# Reading a minibinder's interface with a Curtobacterium esterase domain

The surface this binder covers combines a helical face, where nonpolar and charged side chains alternate, with neighboring loops and a stretch near the N-terminus. It belongs to an SGNH hydrolase-type esterase domain-containing protein from Curtobacterium. All structures and binding effects described here are computed, not measured.

Target sequence: MFRARPRITTDTSLTFAVSGDSVTARPESWRDQLGDRRLRLVGGFAEDGATSERAFGQVRRSLADVLVVMIGMNDVREGVPFEEMTANIEKIVRFAECQTPLICLVPPNNRTNGEVNQRANGVVANRHLFDLGARRGWVVADPFAFARASNNSWGGGMSDDGEHPLPHVSAEAAVRMRLFIRQAAATVGLNQ

Starting binder, 91 residues: MNSIKIRLLSPDPDLKERFLELLSGIDFNDDEDNDADYIINILVMYFKGKYEAVIDVRGKNDETFVYPSTSIDEVASTIRIIVEKLLRRLR

Folding the sequences together gives this model.
Amino acid sequence: MFRARPRITTDTSLTFAVSGDSVTARPESWRDQLGDRRLRLVGGFAEDGATSERAFGQVRRSLADVLVVMIGMNDVREGVPFEEMTANIEKIVRFAECQTPLICLVPPNNRTNGEVNQRANGVVANRHLFDLGARRGWVVADPFAFARASNNSWGGGMSDDGEHPLPHVSAEAAVRMRLFIRQAAATVGLNQ
Amino acid sequence: MNSIKIRLLSPDPDLKERFLELLSGIDFNDDEDNDADYIINILVMYFKGKYEAVIDVRGKNDETFVYPSTSIDEVASTIRIIVEKLLRRLR
């Protein structure tokens, strides 16, 4: 069997859409700092405070190569049952009609003292997202892994409010995200 | 002469360690800043029976390519060949 030699290739152009909350929607987010003009944003929804239910209510067909889903932070804050969160994400993926999703973990969170323990429940939410990815054969990724302390809080200097990444943290997440988008596309044969 | 930073990334720390061993001799830097003329980001992961490398070069010209294989050794040797070619061309 002859195996083709690897080669340095010109970037394949891909389209992506988003389903997200403030971590995606805000100025200087990973989306704003993606830094790869061959990854073209063509649709989706991102809004401060959005839960999975809100994001599903706003879903539209985008027909993008990759749907980047980073939803769950507000579900955790509001105490939404984890199975409801993952069911909503499955519906978002189905209705967006992209070629493949990229499921992103809920970012770190420092808050333990509100109505719910967001730090602890974020860990449980992320276990449910891993289970969803395994069940559906979808890529699951953590663009904030480098900023996640062992107790699920933000590392020092990574967040001013304990919930949202600082712009320099979002810049590194953007580097990782462009790699994950291309990996997700490759799993369905879209990126050489 | 250009400065070049090379980073090895993986969502799987055990897999990252295996690639660090397989790619011994490459000077990897985990620093997140962008203080070099070129930055080569290498993502390695395992998914659905295949190891995959995504190699991202950023600088004056941006380049990306993806190499999947069922063989970890083939992925590692491909990374080494590409990095060696990049270092010769970009420096």
């Amino acid at each position: 069997m002859f195996r083709a030699r690897p080669r340095i290739t010109t970037d394949t152009s891909l389209t992506f859409a988003v389903s997200g909350d403030s971590v995606t929607a805000r100025p200087e987010s990973w989306r704003d700092q993606l830094g790869d003009r061959r990854l073209r944003l063509v649709g989706g929804f991102a809004e401060d405070g959005a839960t999975s239910e809100r994001a599903f209510g706003q879903v539209r067909r985008s027909l993008a190569d990759v749907l980047v889903v980073m939803i769950g932070m507000n579900d955790v804050r509001e105490g939404v049952p984890f199975e409801e969160m993952t069911a909503n994400i499955e519906k978002i993926v189905r209705f967006a009609e992209c070629q493949t999703p990229l499921i992103c973990l809920v970012p770190p969170n420092n808050r333990t003292n509100g109505e719910v323990n967001q730090r602890a429940n974020g860990v449980v939410a992320n276990r449910h997202l891993f289970d969803l990815g395994a069940r559906r054969g979808w890529v699951v990724a953590d663009p904030f892994a480098f900023a996640r302390a062992s107790n699920n809080s933000w590392g020092g200097g990574m967040s001013d409010d304990g919930e949202h990444p600082l712009p320099h943290v979002s810049a590194e997440a953007a580097v990782r995200m462009r790699l994950f988008i291309r990996q997700a596309a490759a799993t369905v044969g879209l990126n050489q | 002469m250009n400065s070049i930073k090379i980073r090895l990334l993986s969502p799987d720390p055990d897999l990252k360690e295996r690639f660090l061993e397989l790619l011994s001799g490459i000077d990897f830097n985990d620093d997140e800043d962008n203080d070099a003329d070129y930055i080569i980001n290498i993502l390695v992961m395992y998914f659905k029976g295949k190891y995959e490398a995504v190699i991202d070069v950023r600088g004056k010209n941006d380049e990306t390519f993806v190499y999947p294989s069922t063989s970890i050794d083939e992925v590692a040797s491909t990374i080494r060949i590409i990095v060696e070619k990049l270092l010769r061309r970009l420096r």

Each step makes one substitution in the incumbent, the best design so far, and ranks the variant against it.

## Strand 2 and the nonpolar patch

Step 1 is F47H. The binder's F47, on strand 2, rests against target W138, V139 and T187. What is the verdict on F47H?

Prediction: Strongly detrimental. The variant has no reliably modelled binding position. Histidine keeps a ring but is smaller and more polar, which probably suits this largely nonpolar patch poorly.

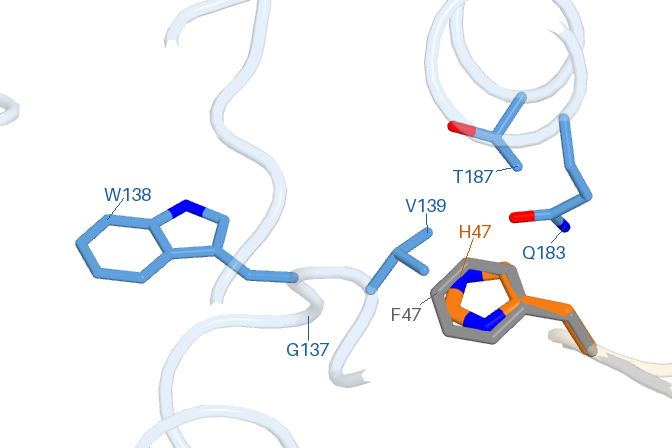
F47H overlaid on the earlier pose, with the old side chain gray, the new one orange, and target residues including W138, V139 and T187 blue. Here and below, any dashes link polar atoms that lie close in one sampled model; the discussion ignores those that don't recur across predictions.

Step 2, F47R, replaces the same phenylalanine beside target W138, V139 and T187 with arginine. Does it hurt or help binding?

Prediction: It hurts badly. The binder's placement is again uncertain. Burying a charge here is likely costly, and both results suggest a need for a hydrophobic side chain.

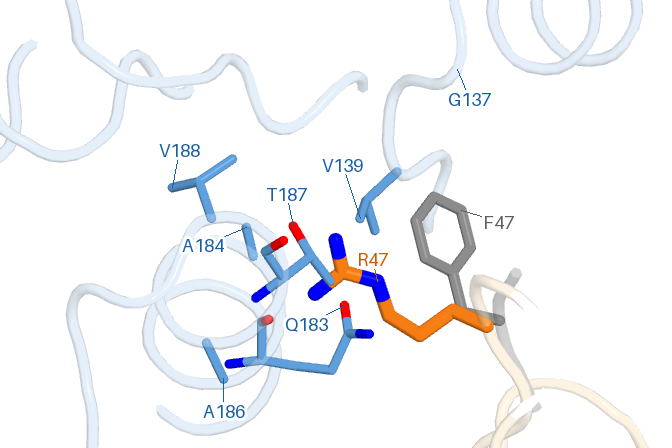
F47R overlaid on the earlier pose, near target V139, Q183 and T187.

## Strands 3 and 4

Step 3 is T64D. The binder's T64, on strand 4, lies against target R182. Is this variant a gain, a loss or neutral for binding?

Prediction: A large loss. No dependable complex emerges. Aspartate might seem a natural partner for arginine, but target D11 and D36 are also nearby and may repel it.

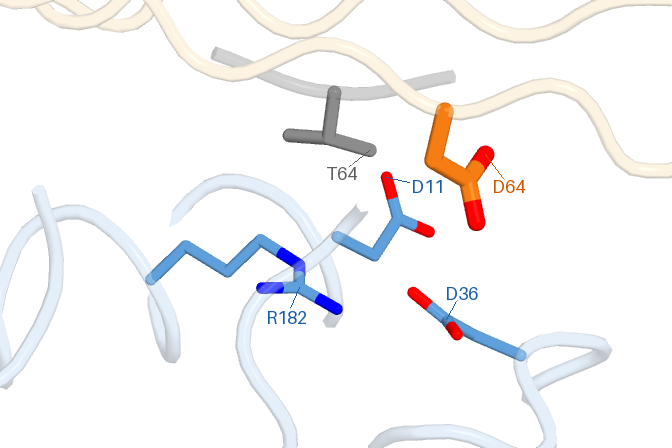
T64D overlaid on the earlier pose, near target D11, D36 and R182.

Step 4 is D56N. On strand 3, the binder's D56 forms a salt bridge with target R178 and touches L179. Does the variant bind less well than the incumbent?

Prediction: Yes, far less well. Its docking is uncertain. Asparagine is nearly the same size as aspartate but uncharged, so the salt bridge probably matters.

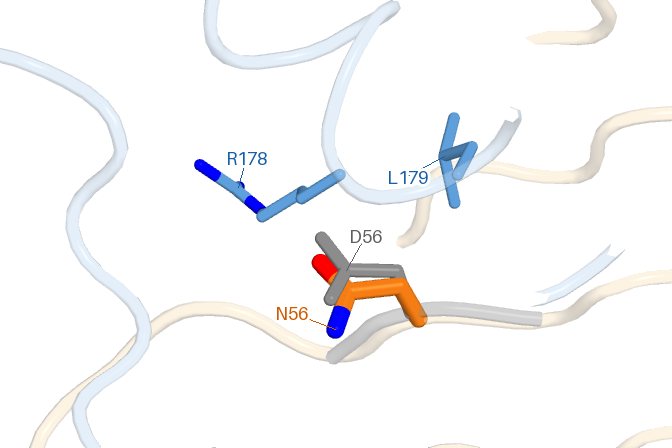
D56N overlaid on the earlier pose, near target R178 and L179.

Step 5 is E63L. The binder's E63, on strand 4, only grazes target I8 and D11. Is the variant worse at binding than the incumbent?

Prediction: Yes, much worse. It cannot be placed reliably, an effect the glutamate's faint contacts do not explain. The starting design remains the incumbent.

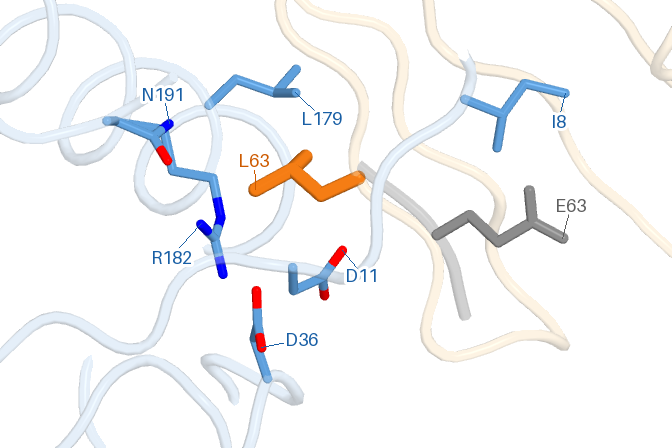
E63L overlaid on the earlier pose, near target I8, D11 and R182.

## Helix 2 and strands 4 and 1

Step 6 is I81R. The binder's I81, in helix 2, makes no consistent contact with the target. Does I81R reduce affinity?

Prediction: No, it raises it greatly, and I81R is carried forward. The new arginine only brushes target I8, but contacts appear elsewhere. Binder R58 forms a salt bridge with target D36, binder V66 makes a backbone-to-backbone hydrogen bond with target T9, and binder P68 meets target P6. The benefit may therefore be indirect, through better seating of the target's N-terminal stretch along strand 4.

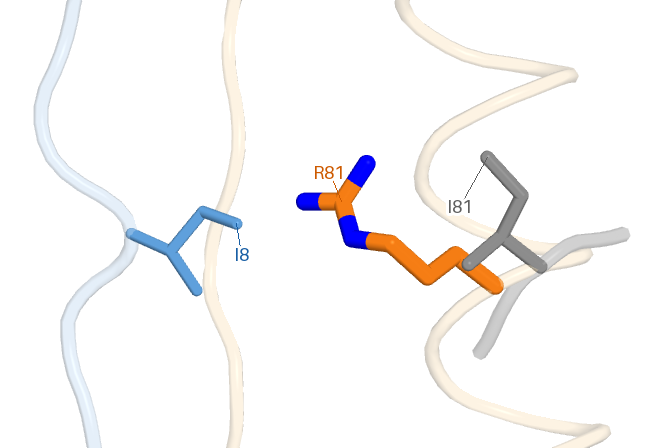
I81R beside target I8.

Step 7 is T64Q. In the new incumbent, binder T64 touches target R182 and shares a backbone hydrogen bond with target D11. What is the verdict on T64Q?

Prediction: Strongly detrimental. No trustworthy pose results. Since neutral glutamine fares poorly just as aspartate does, charge alone is an unlikely explanation. Threonine's compact, branched side chain favors strands and may hold this backbone in place.

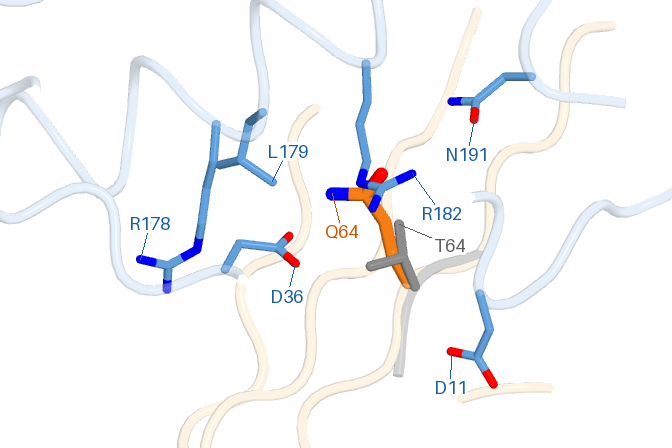
T64Q overlaid on the earlier pose, near target D11, D36 and R182.

Step 8 is R7Q. The binder's R7, on strand 1, makes a salt bridge with target E172 while sitting near the like charge of target R176. Does glutamine hurt or help binding?

Prediction: It hurts severely. The model cannot settle on a bound arrangement. Losing the salt bridge presumably outweighs any relief from repulsion.

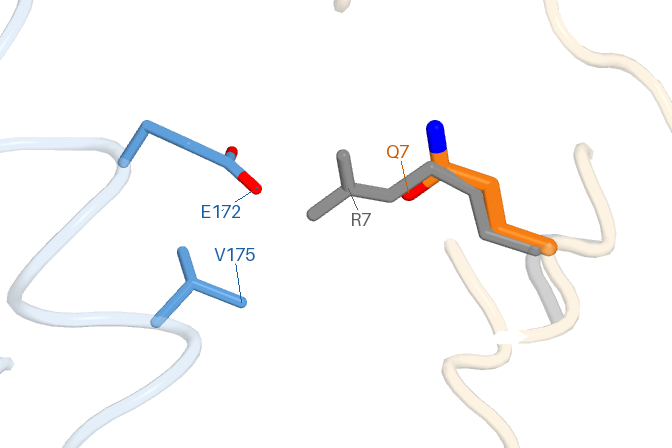
R7Q overlaid on the earlier pose, near target E172 and V175.

Step 9 is E63F. The binder's E63 on strand 4 now makes only glancing contact with target D11. Is phenylalanine a gain, a loss or neutral for binding?

Prediction: A large loss, with the binder's position unresolved. Both hydrophobic replacements rank poorly, hinting that this site prefers a polar or charged residue, though the contacts do not show why.

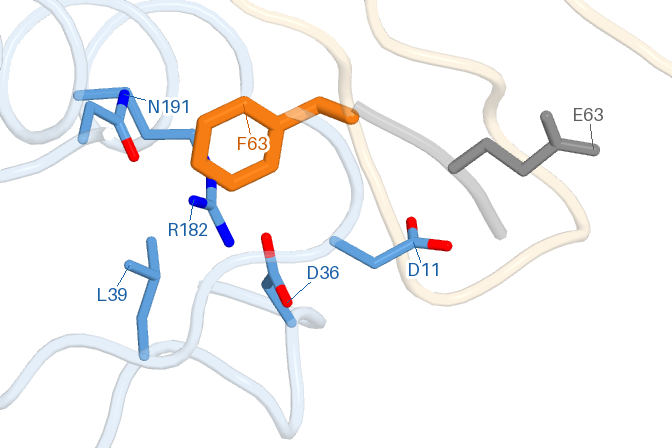
E63F overlaid on the earlier pose, near target D11, D36 and R182.

## The binder's loops

Step 10 is K48H. The binder's loop residue K48 leans on target G137 and hydrogen-bonds to its backbone. Does the variant bind less well than the incumbent?

Prediction: Yes, far less well. Histidine scarcely reaches target G137, and the hydrogen bond disappears. Elsewhere, binder R58 loses its packing and salt bridge with target D36, binder P68 leaves target P6, and binder E32 sits close to the like charge of target E172. Lysine's reach may help anchor the whole binder.

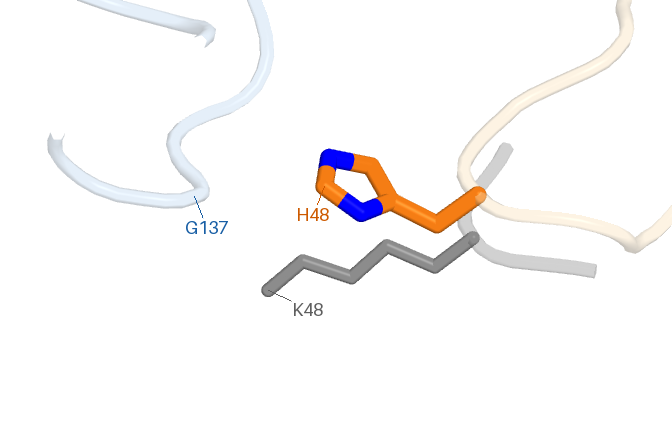
K48H beside target G137.

Step 11 is E32M. The binder's E32, in another loop, lies against target E172. Is the variant worse at binding than the incumbent?

Prediction: No, it is much better, and E32M joins I81R in the incumbent. Methionine contacts both F146 and E172 on the target. It probably helps by removing a negative charge beside a glutamate while offering flexible, nonpolar surface to the aromatic ring.

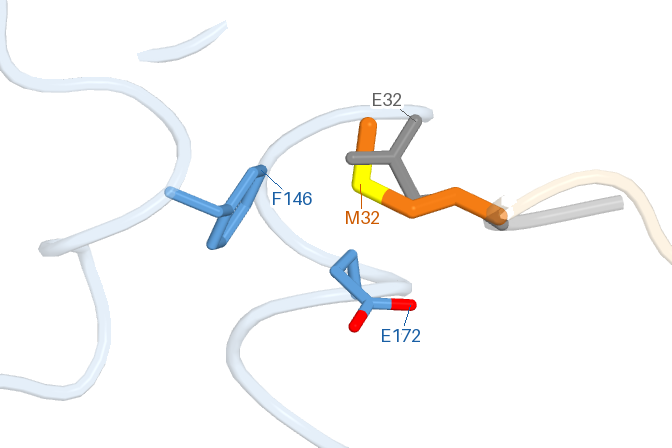
E32M beside target F146 and E172.

## The hairpin of strands 3 and 4

Step 12 is V66T. The backbone of binder V66, on strand 4, hydrogen-bonds to that of target T9. Does V66T reduce affinity?

Prediction: No, it leaves it about as is, and the incumbent keeps valine. Threonine preserves the hydrogen bond and also touches target N191. The two residues have similar branched shapes, which likely support the backbone pairing equally well.

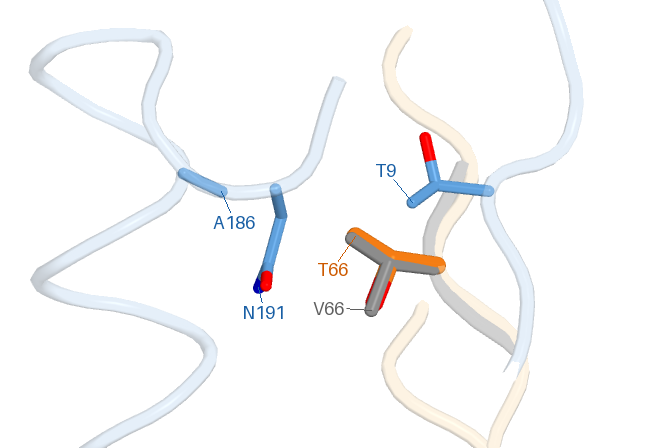
V66T beside target T9, A186 and N191.

Step 13 is D56W. Binder D56 on strand 3 nestles against target R178 and L179, keeping its salt bridge to the arginine despite the nearby negative charge of target D36. What is the verdict on D56W?

Prediction: Strongly detrimental. No convincing complex is modelled. Tryptophan's bulk may crowd the site, but what it shares with asparagine is the missing charge, pointing again to the salt bridge.

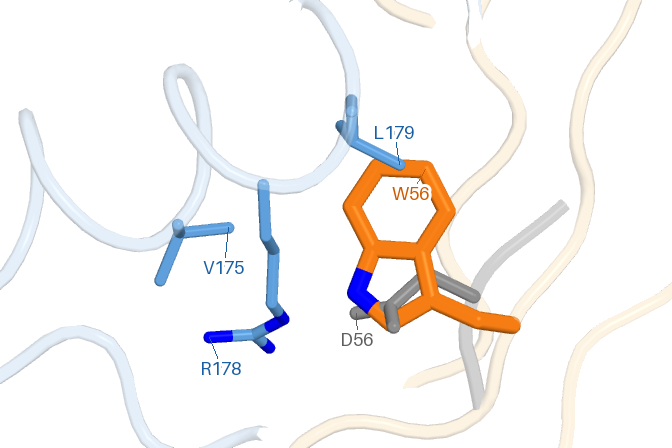
D56W overlaid on the earlier pose, near target V175, R178 and L179.

Step 14 is D62G. The binder's D62, in the loop joining strands 3 and 4, just skims target D11 and G35. Does glycine hurt or help binding?

Prediction: It hurts greatly, leaving the pose in doubt. Such light contacts do not account for this, though glycine may make the turn too flexible.

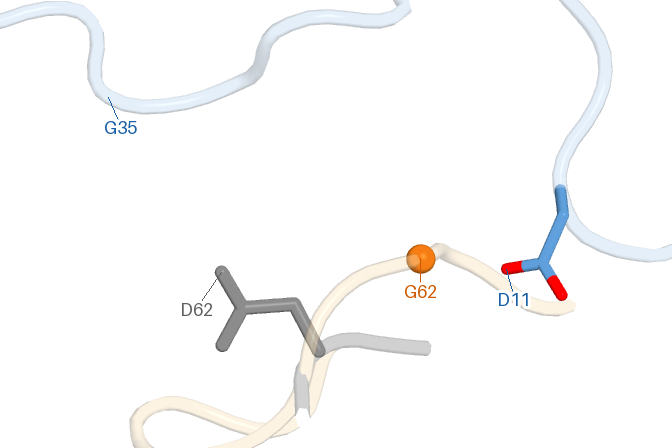
D62G overlaid on the earlier pose, near target D11 and G35.

Step 15 is E52G. The binder's E52, on strand 3, hydrogen-bonds to target Q183. Is this variant a gain, a loss or neutral for binding?

Prediction: A gain, and E52G is kept. Glycine hardly contacts target Q183, and binder L43 also loses its contact with that residue. These losses do not explain the improvement. Possibly the hydrogen bond does not repay the cost of holding a charged glutamate at the interface.

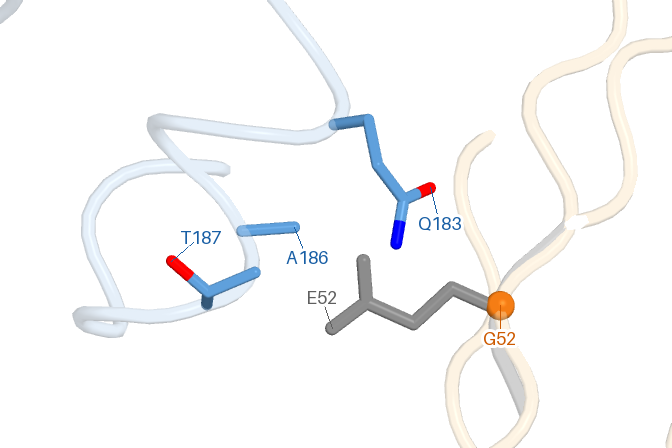
E52G beside target Q183, A186 and T187.

## The whole interface

The best design overall carries E32M, E52G and I81R. It ranks far above the start in predicted binding, and its interface is modelled with confidence.

Final binder: MNSIKIRLLSPDPDLKERFLELLSGIDFNDDMDNDADYIINILVMYFKGKYGAVIDVRGKNDETFVYPSTSIDEVASTIRRIVEKLLRRLR

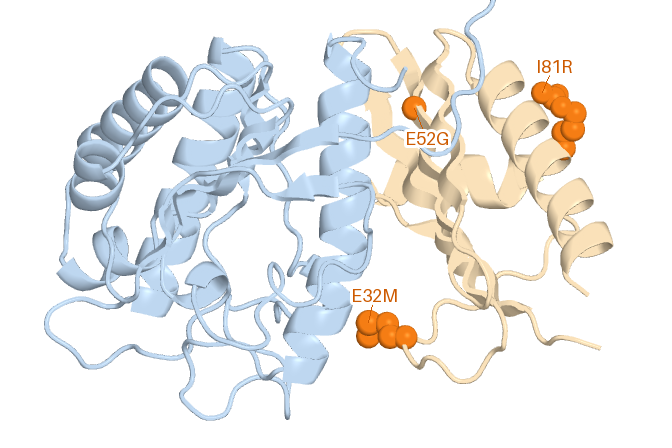
The final complex, with the target pale blue, the binder pale orange, and side chains that differ from the start as orange spheres.

The predictions favor a hydrophobic center flanked by matched charges. Binder F47 covers target W138, V139 and T187, and neither histidine nor arginine stands in for it. Binder L43, M45 and V54, which are not varied here, pack against the target helix around L179, F180 and Q183. Around this center, the favored binder has arginine at 7 for target E172, aspartate at 56 for target R178, and lysine at 48 to reach the backbone of target G137.

Along strand 4, the models favor small, branched residues where the backbone pairs with target D11 and T9: threonine at binder position 64, and valine or threonine at 66. They also prefer methionine to glutamate at binder position 32, facing target F146 and E172. Glycine at 52 and arginine at 81 appear to help the binder indirectly.

The changes to avoid, by these predictions, are neutralizing binder R7 or D56, putting aspartate or glutamine at 64, making 63 hydrophobic, and placing glycine at 62. A residue with little direct contact can still matter greatly to the modelled interface.